Q: Which surface of the target does this nanobody cover? The target is a DUF309 domain-containing protein from Bacillaceae.

Target sequence: MCNLYPMSYYEFFISFNEGDYYTCHDLLEEIWLTDRQNLFIKGLLHLSVALYHYSYGNVKGARAMLLSSHTYLSNYEGVYWGIAVPEVVDYIDVCLTIISQLSAEEDCKDWDELPEFPRLYLNIRGEGEIF

Starting nanobody: QLQLVESGGGLVQAGGSLRLSCTASGSYKMMGWFRQGPGKEREFVAYIFAKRGNTYYADSVKGRFTISRDNAKNTLYLQMNSLKSEDTAVYYCAAVSPSGGYEAVWGKGTRVTVSS

Modelled complex:
């Protein structure tokens, strides 16, 4: 079977949709290390890192990574590598809005008191549809 | 300053439905709903973006709640179906200005009580 993308990229979708953002980091890093100029992969990598940090209460780290992911992914329009990138950028804006409701004292909150982010589910868009 | 007025809260039996409204006094980049249950922190419910109309939901309400808008009235709706006692909360409308960062403007809230 011919694959359009590296196997790590397909595995990324599975891990991402399961909420295993630590594994997403490892999978995307494999791709990024072979193409360090790839801002799209770097953007997805930073998104995964952000979601991972937020899951254990590192709001400051999550905010920084969300902002950088937003910057990198904003360079892409429409569907790129099977992802509708503007919808991912909008998702990042939702996450940033949620954490902007936290005061400058967010370091004083327990991790289990943080507001949840919505879940983002990614599916590779195909060229054609088969019914 | 952008202002938000919520309405539509009330008492409803489990399994029932309720629709919340939020009217904005000006332009927004995105609008949505948060809720705060008794003794709990405020939590995200749903958002909608003005530009593309894309929507996002908390997992706990996905499939039961639908966010929508009426651009002519600058009004956001939250249709809440199959309500559960866990949905009891004060529901707050929130909006982010097109010209700013990510700071939200909040409504005063509308109370929803789901009885068994």
């Amino acid at each position: 079977m011919c694959n359009l993308y590296p196997m790590s990229y397909y595995e990324f979708f599975i891990s991402f949709n399961e909420g295993d953002y630590y594994t997403c980091h490892d999978l995307l890093e494999e791709i990024w290390l072979t193409d360090r100029q790839n801002l799209f992969i770097k953007g997805l990598l930073h998104l995964s890192v952000a979601l991972y940090h937020y899951s254990y209460g590192n709001v400051k780290g999550a905010r920084a990574m969300l902002l950088s992911s937003h910057t990198y992914l904003s360079n892409y329009e429409g569907v790129y590598w099977g992802i509708a990138v503007p919808e991912v950028v909008d998702y990042i804006d939702v996450c940033l809005t949620i954490i902007s409701q936290l005061s400058a004292e967010e370091d004083c909150k327990d991790w289990d008191e943080l507001p949840e982010f919505p879940r983002l589910y990614l599916n590779i868009r195909g060229e054609g549809e088969i019914f | 300053q952008l202002q938000l007025v919520e309405s539509g809260g009330g008492l409803v039996q489990a399994g029932g439905s309720l629709r919340l409204s939020c009217t904005a006094s000006g332009s927004y980049k995105m609008m949505g709903w948060f809720r705060q249950g008794p003794g709990k922190e405020r939590e995200f419910v749903a958002y909608i973006f003005a530009k593309r109309g894309n929507t996002y939901y908390a997992d706990s309400v996905k499939g039961r709640f639908t966010i929508s808008r009426d651009n002519a009235k600058n009004t956001l709706y939250l249709q809440m179906n199959s309500l559960k006692s866990e949905d009891t909360a004060v529901y707050y409308c929130a909006a982010v200005s097109p010209s700013g960062g990510y700071e939200a403007v909040w409504g005063k809230g509308t109370r929803v009580t789901v009885s068994s």

A: It covers a mostly helical surface, with acidic, polar and hydrophobic side chains, running from the target's Pro86 to Gln101 and extending to a loop around Pro118. Numbering is sequential along each chain, with no antibody scheme. Every structure and binding outcome here is computed, not measured.

Q: What does K29I do to the starting design?

A: It gives a poorer predicted binder. The binder's Lys29 has no consistent contact with the target, yet with isoleucine the nanobody cannot be placed reliably. The contacts do not explain why.

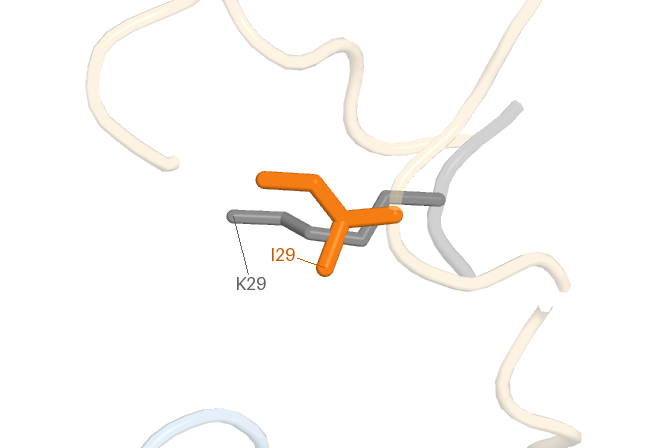
K29I, with the old side chain gray and the new one orange; target residues, blue in close-ups, are too distant to appear here. Each close-up shows one of several predicted models, with close polar atoms joined by dashes; only those that persist from model to model count as bonds in the text.

Q: And A104H?

A: That replacement is expected to help, and the variant becomes the current lead. Ala104 only grazes the target's Gln101, whereas histidine rests against Thr97, so its longer reach may be useful. The binder's Tyr56 also gains a hydrogen bond to the backbone of target Tyr91, while binder Val96 loses contact with Thr97.

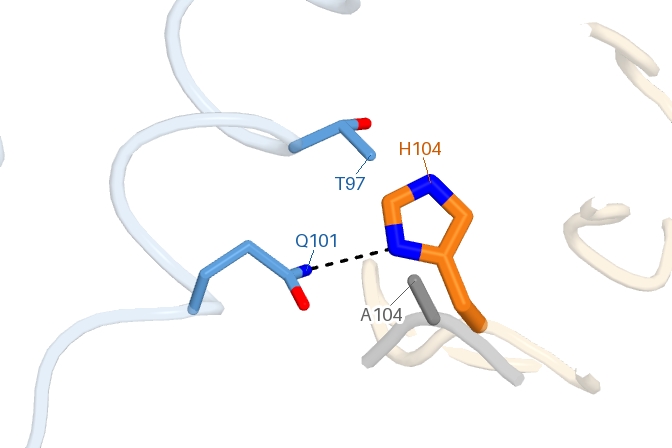
A104H beside target Thr97 and Gln101.

Q: How does N54T compare with that lead?

A: It is a poorer predicted binder. Asn54 lies against the target's Asp90 and hydrogen-bonds to it, while threonine hardly reaches it. The shorter side chain probably holds its donor too far from the carboxylate.

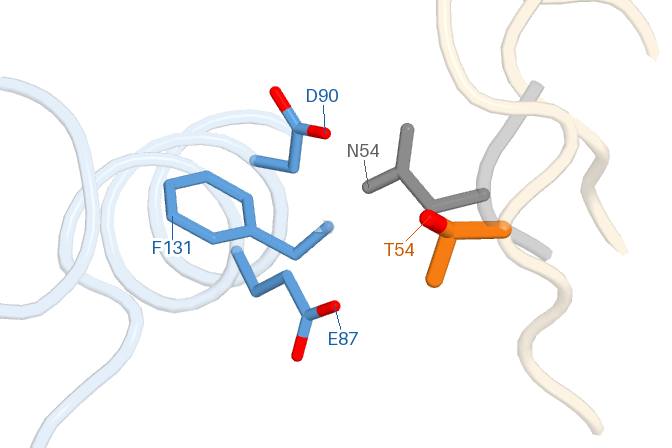
N54T with target Glu87, Asp90 and Phe131.

Q: What about M30L?

A: Predicted binding is about the same, so methionine stays. Met30 sits against the target's Thr97, which leucine only brushes. The binder also loses Lys29's salt bridge to target Asp93 and Tyr56's contacts with target Asp90 and the Tyr91 backbone, apparently at little cost.

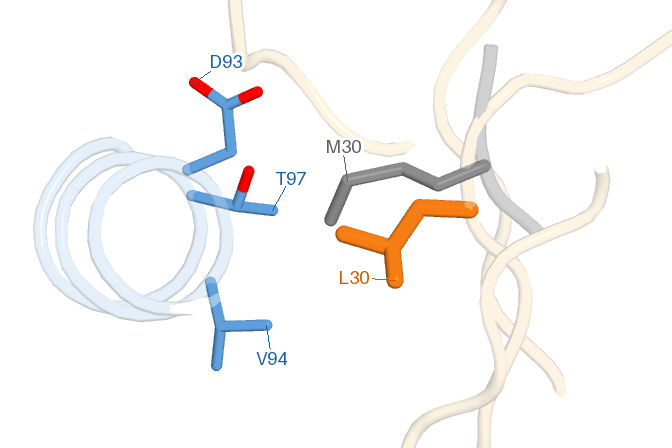
M30L near target Asp93, Val94 and Thr97.

Q: How does R52K fare?

A: It is expected to hurt. Arg52 touches the target's Pro86 and forms a salt bridge with Asp90. Lysine instead meets target Phe131 and bonds to its backbone. The binder's Asn54 and Tyr56 also stop packing against Asp90, although its Phe34 gains contact with target Ile98. Charge alone seems insufficient, and arginine's broad, flat tip may suit the carboxylate better.

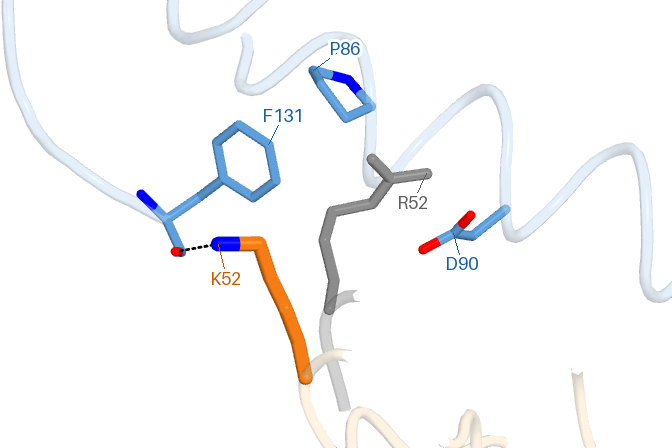
R52K with target Pro86, Asp90 and Phe131.

Q: What happens with F49I?

A: This variant is a far better predicted binder and becomes the current lead. Phe49 spans the target's Asp90, Asp93 and Val94, while isoleucine touches only Asp90. Binder Val96 regains target Thr97, but other contacts disappear, including the Lys29 salt bridge. The contacts alone do not explain so large a gain; perhaps the aromatic ring crowds the helix.

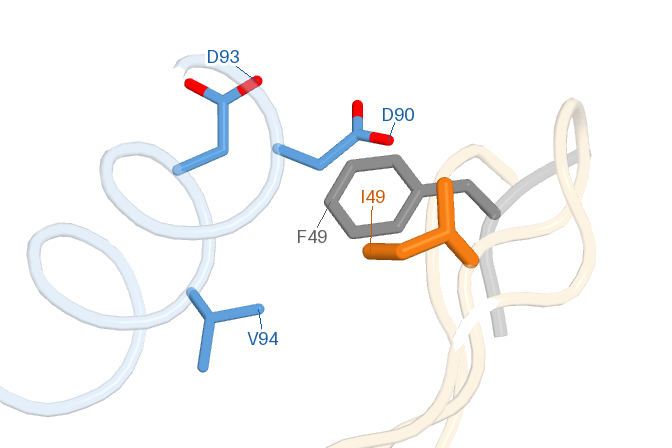
F49I facing target Asp90, Asp93 and Val94.

Q: What about R52G together with Y102R?

A: The pair is expected to hurt badly, and no dependable binding pose emerges. In the current lead, Arg52 pairs with target Asp90. Tyr102 lies across target Asp93, Leu96 and Thr97, hydrogen-bonding to Asp93 and, through its backbone, to Ser100. Losing either side chain could matter, and this variant cannot separate their effects.

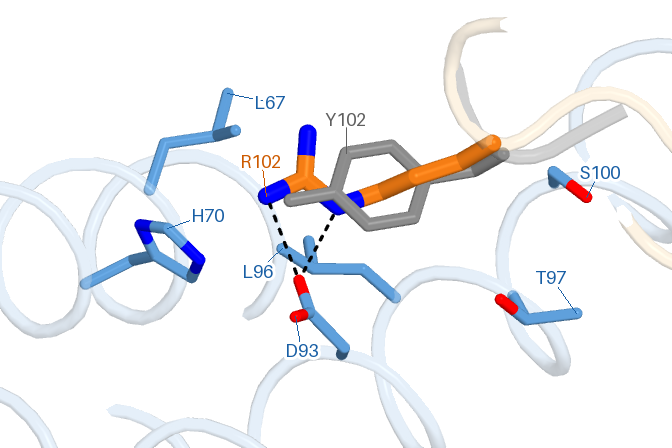
Y102R among target residues including Asp93, Leu96, Thr97 and Ser100.

Q: And Y56D?

A: It makes a far poorer predicted binder. Tyr56 covers the target's Tyr91, Val94 and Pro118 and bonds to the Glu87 backbone. With aspartate, the complex has no reliable arrangement. A short, charged side chain probably suits neither that hydrophobic patch nor the acidic residues beside it.

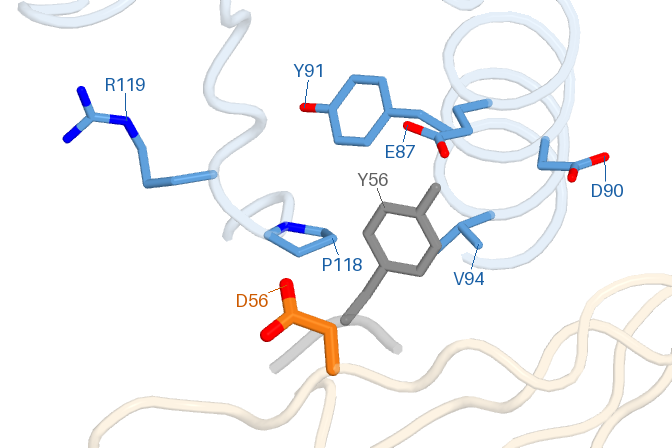
Y56D with target residues including Glu87, Tyr91, Val94 and Pro118.

Q: What does Y47P do?

A: It is expected to hurt. Tyr47 contacts the target's Val94 and Thr97, and proline keeps only Val94. New contacts from binder Arg42 to target Gln101 and binder Phe44 to target Phe117 do not compensate. Proline may distort the nanobody's framework strand, since it restricts the backbone and lacks an amide hydrogen.

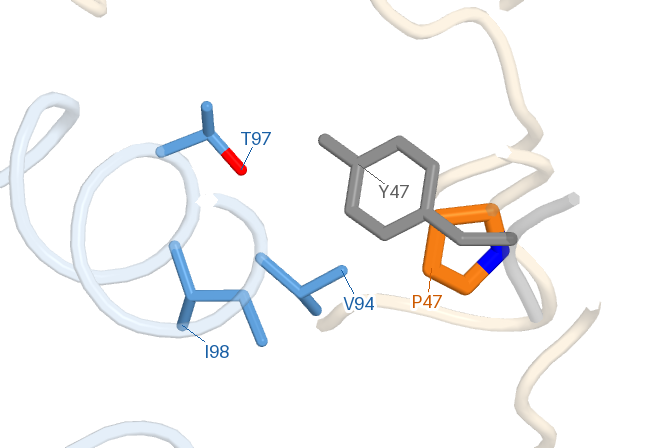
Y47P beside target Val94, Thr97 and Ile98.

Q: How about N54H?

A: The result is a poorer predicted binder. Histidine keeps the hydrogen bond to the target's Asp90 and adds contact with Glu87, so the contacts offer no clear reason. Its ring may fit less comfortably than asparagine's amide.

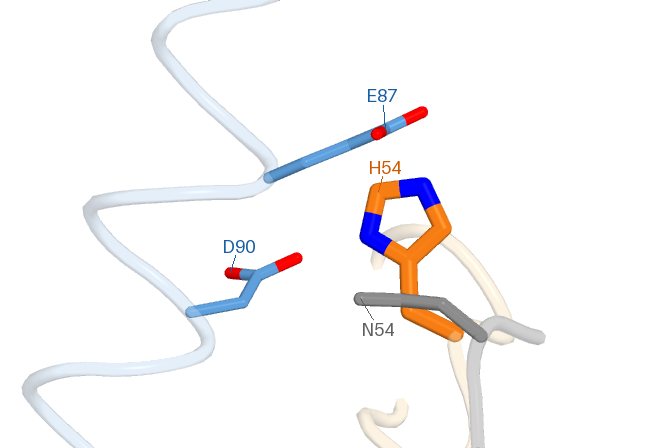
N54H with target Glu87 and Asp90.

Q: What if H104A puts the alanine back?

A: Predicted binding is essentially unchanged, and the current lead keeps histidine. Its contact with target Thr97 gives way to alanine's faint touch on Ser100, while binder Phe34 picks up target Gln101. The earlier advantage of histidine seems to depend on the rest of the binder, which now carries Ile49.

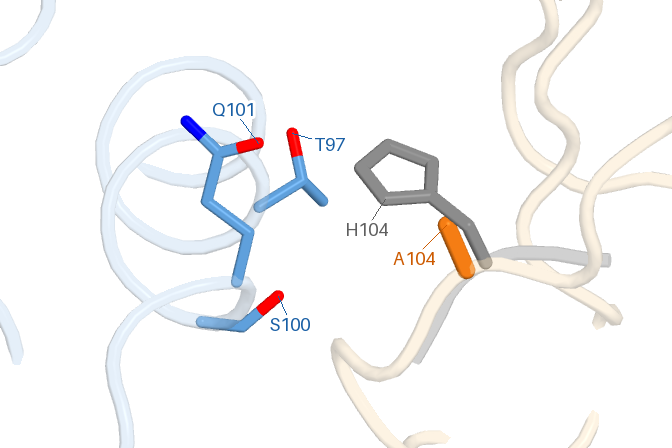
H104A near target Thr97, Ser100 and Gln101.

Q: And I49S?

A: This replacement is expected to hurt greatly. Serine trades isoleucine's packing against target Asp90 for a hydrogen bond, and the binder's Tyr47 and His104 gain bonds to target Thr97 and Gln101, respectively. Such bonds compete with water and may not repay the loss of nonpolar bulk.

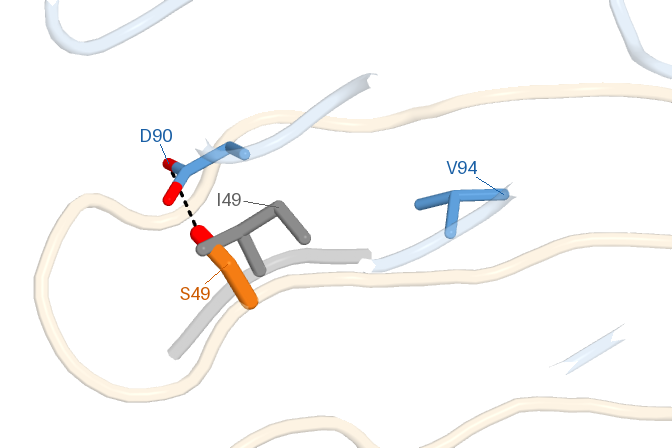
I49S facing target Asp90 and Val94.

Q: How does N54Y compare?

A: It is a poorer predicted binder. Tyrosine leans on the target's Glu87 and Asp90 but loses asparagine's hydrogen bond to Asp90. Taken with histidine, this suggests that the position has little use for a ring.

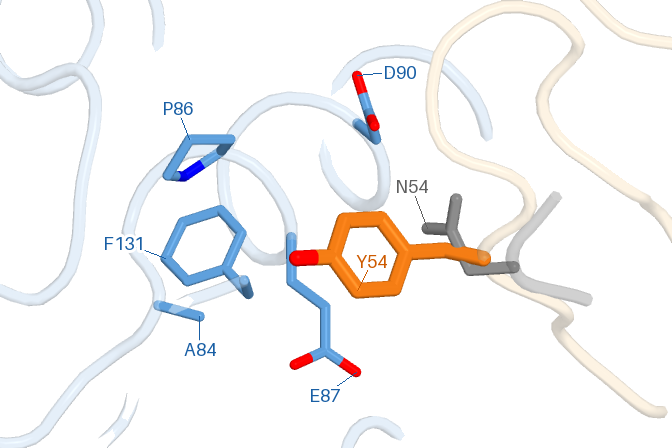
N54Y among target residues including Pro86, Glu87 and Asp90.

Q: What does Y47I do?

A: It is expected to help, and this variant takes over as the current lead. Isoleucine keeps target Val94 and gives up Thr97. Binder Val96 also leaves Thr97, but the binder's His104 and Tyr102 backbone now hydrogen-bond to it, and its Phe34 meets target Gln101. Proline keeps the same Val94 contact, so the difference may be isoleucine's better fit in a strand.

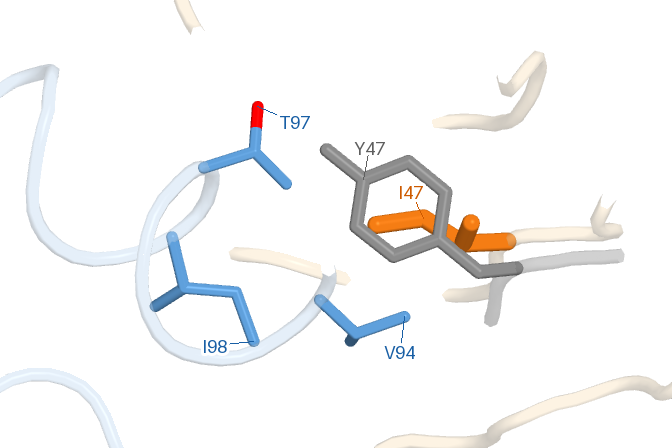
Y47I beside target Val94, Thr97 and Ile98.

Q: What about I47L with Y56L?

A: Together they give a far poorer predicted binder, which cannot be positioned with confidence. In the current lead, Ile47 touches target Val94, and Tyr56 covers target Tyr91, Val94 and Pro118. Leucine is hydrophobic too, so shape probably matters, though neither replacement can be blamed individually.

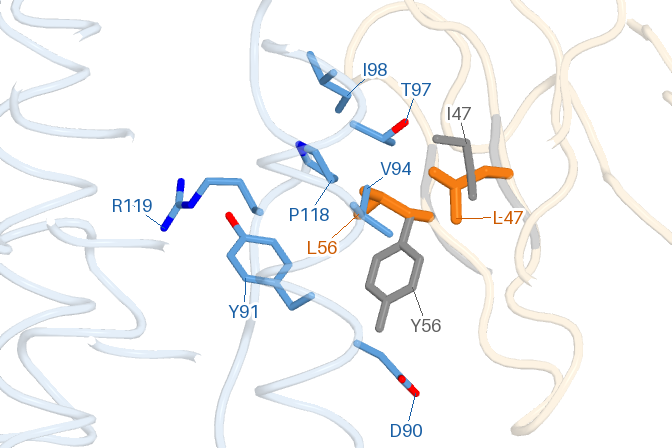
I47L and Y56L laid onto the earlier design's pose, with target residues including Tyr91, Val94, Ile98 and Pro118.

Q: And N54S?

A: It is expected to hurt. Asparagine's hydrogen bond to the target's Asp90 dwindles to a glancing contact. Like threonine, serine is probably too short.

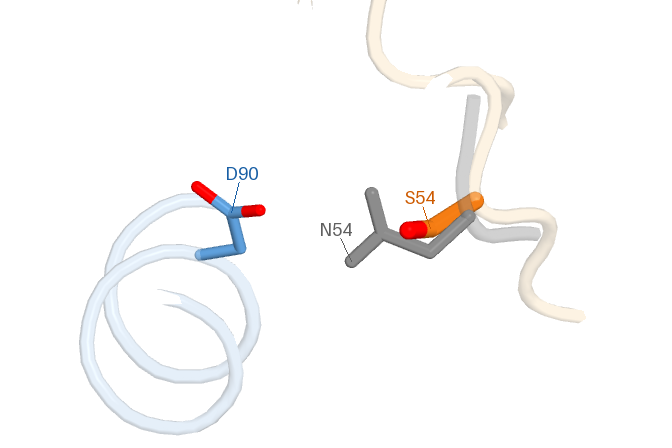
N54S next to target Asp90.

Q: How does M30L fare on the current lead?

A: It makes little predicted difference and is not kept. Leucine retains methionine's contacts with target Asp93 and Thr97 but loses Val94. Nearby, binder Val96 returns to Thr97, the binder's Tyr102 loses its backbone bond there, and its His104 switches to bonding with the Thr97 backbone and target Ser100.

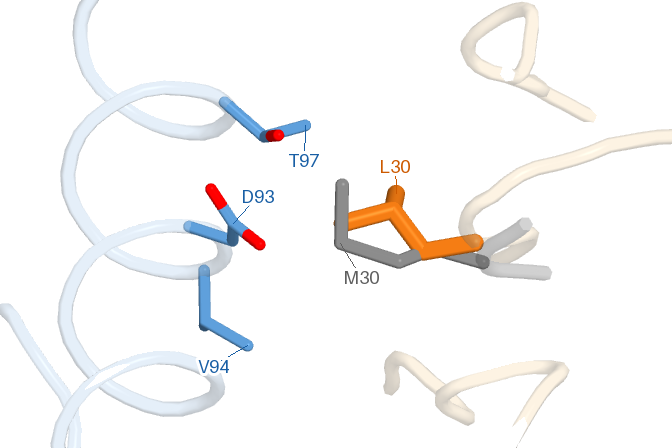
M30L with target Asp93, Val94 and Thr97.

Q: And M30L together with H104P?

A: That variant is a better predicted binder, and both replacements are kept. Leucine again touches target Asp93 and Thr97, while proline gives up histidine's bond to Thr97 and only skims Thr97 and Ser100. Binder Val96 regains Thr97, and binder Tyr102 loses its backbone bond there but gains a hydrogen bond to target His70. Since M30L alone is neutral, proline may help by stiffening the binder's loop, although it could need leucine alongside it.

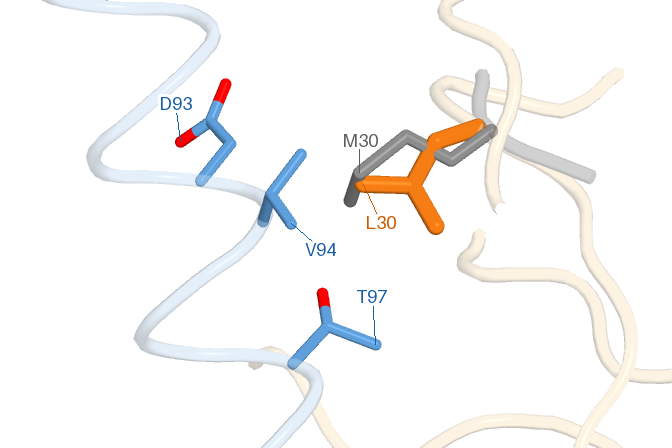
M30L in the paired variant, near target Asp93, Val94 and Thr97.

Q: Which design ranks highest overall?

A: The one carrying M30L, Y47I, F49I and A104P relative to the start. It is a far better predicted binder than the starting nanobody, with a confidently modelled interface.

Its sequence: QLQLVESGGGLVQAGGSLRLSCTASGSYKLMGWFRQGPGKEREFVAIIIAKRGNTYYADSVKGRFTISRDNAKNTLYLQMNSLKSEDTAVYYCAAVSPSGGYEPVWGKGTRVTVSS

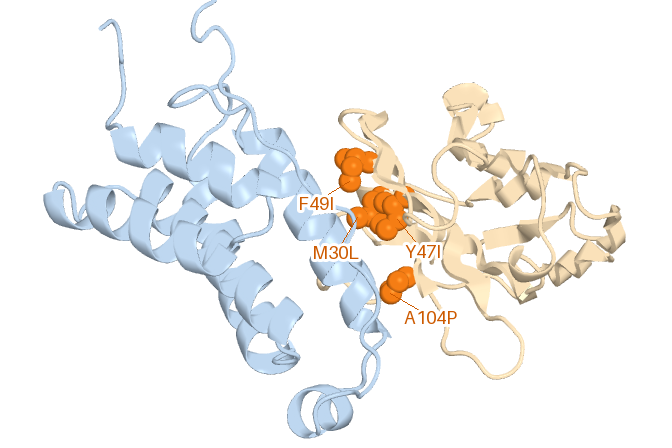
The whole final complex, with the target pale blue, the binder pale orange and side chains that differ from the start as orange spheres.

Q: What does this target want from a binder?

A: The predictions favor surrounding the target's Asp90 with a salt bridge from Arg52, a hydrogen bond from Asn54 and compact nonpolar bulk from Ile49. They also favor the binder's Ile47 against target Val94, and its Tyr56 across target Tyr91, Val94 and Pro118. Binder Tyr102 engages target His70, Asp93, Leu96 and Ser100, though no variant isolates its contribution. Binder positions 30 and 104 are more tolerant, with leucine plus proline the preferred pair.

On the binder, the predictions argue against isoleucine at 29, proline at 47, phenylalanine or serine at 49, lysine at 52, short hydroxyl or ring side chains at 54, and aspartate at 56. They favor side chains of fitting size and shape over simply adding contacts.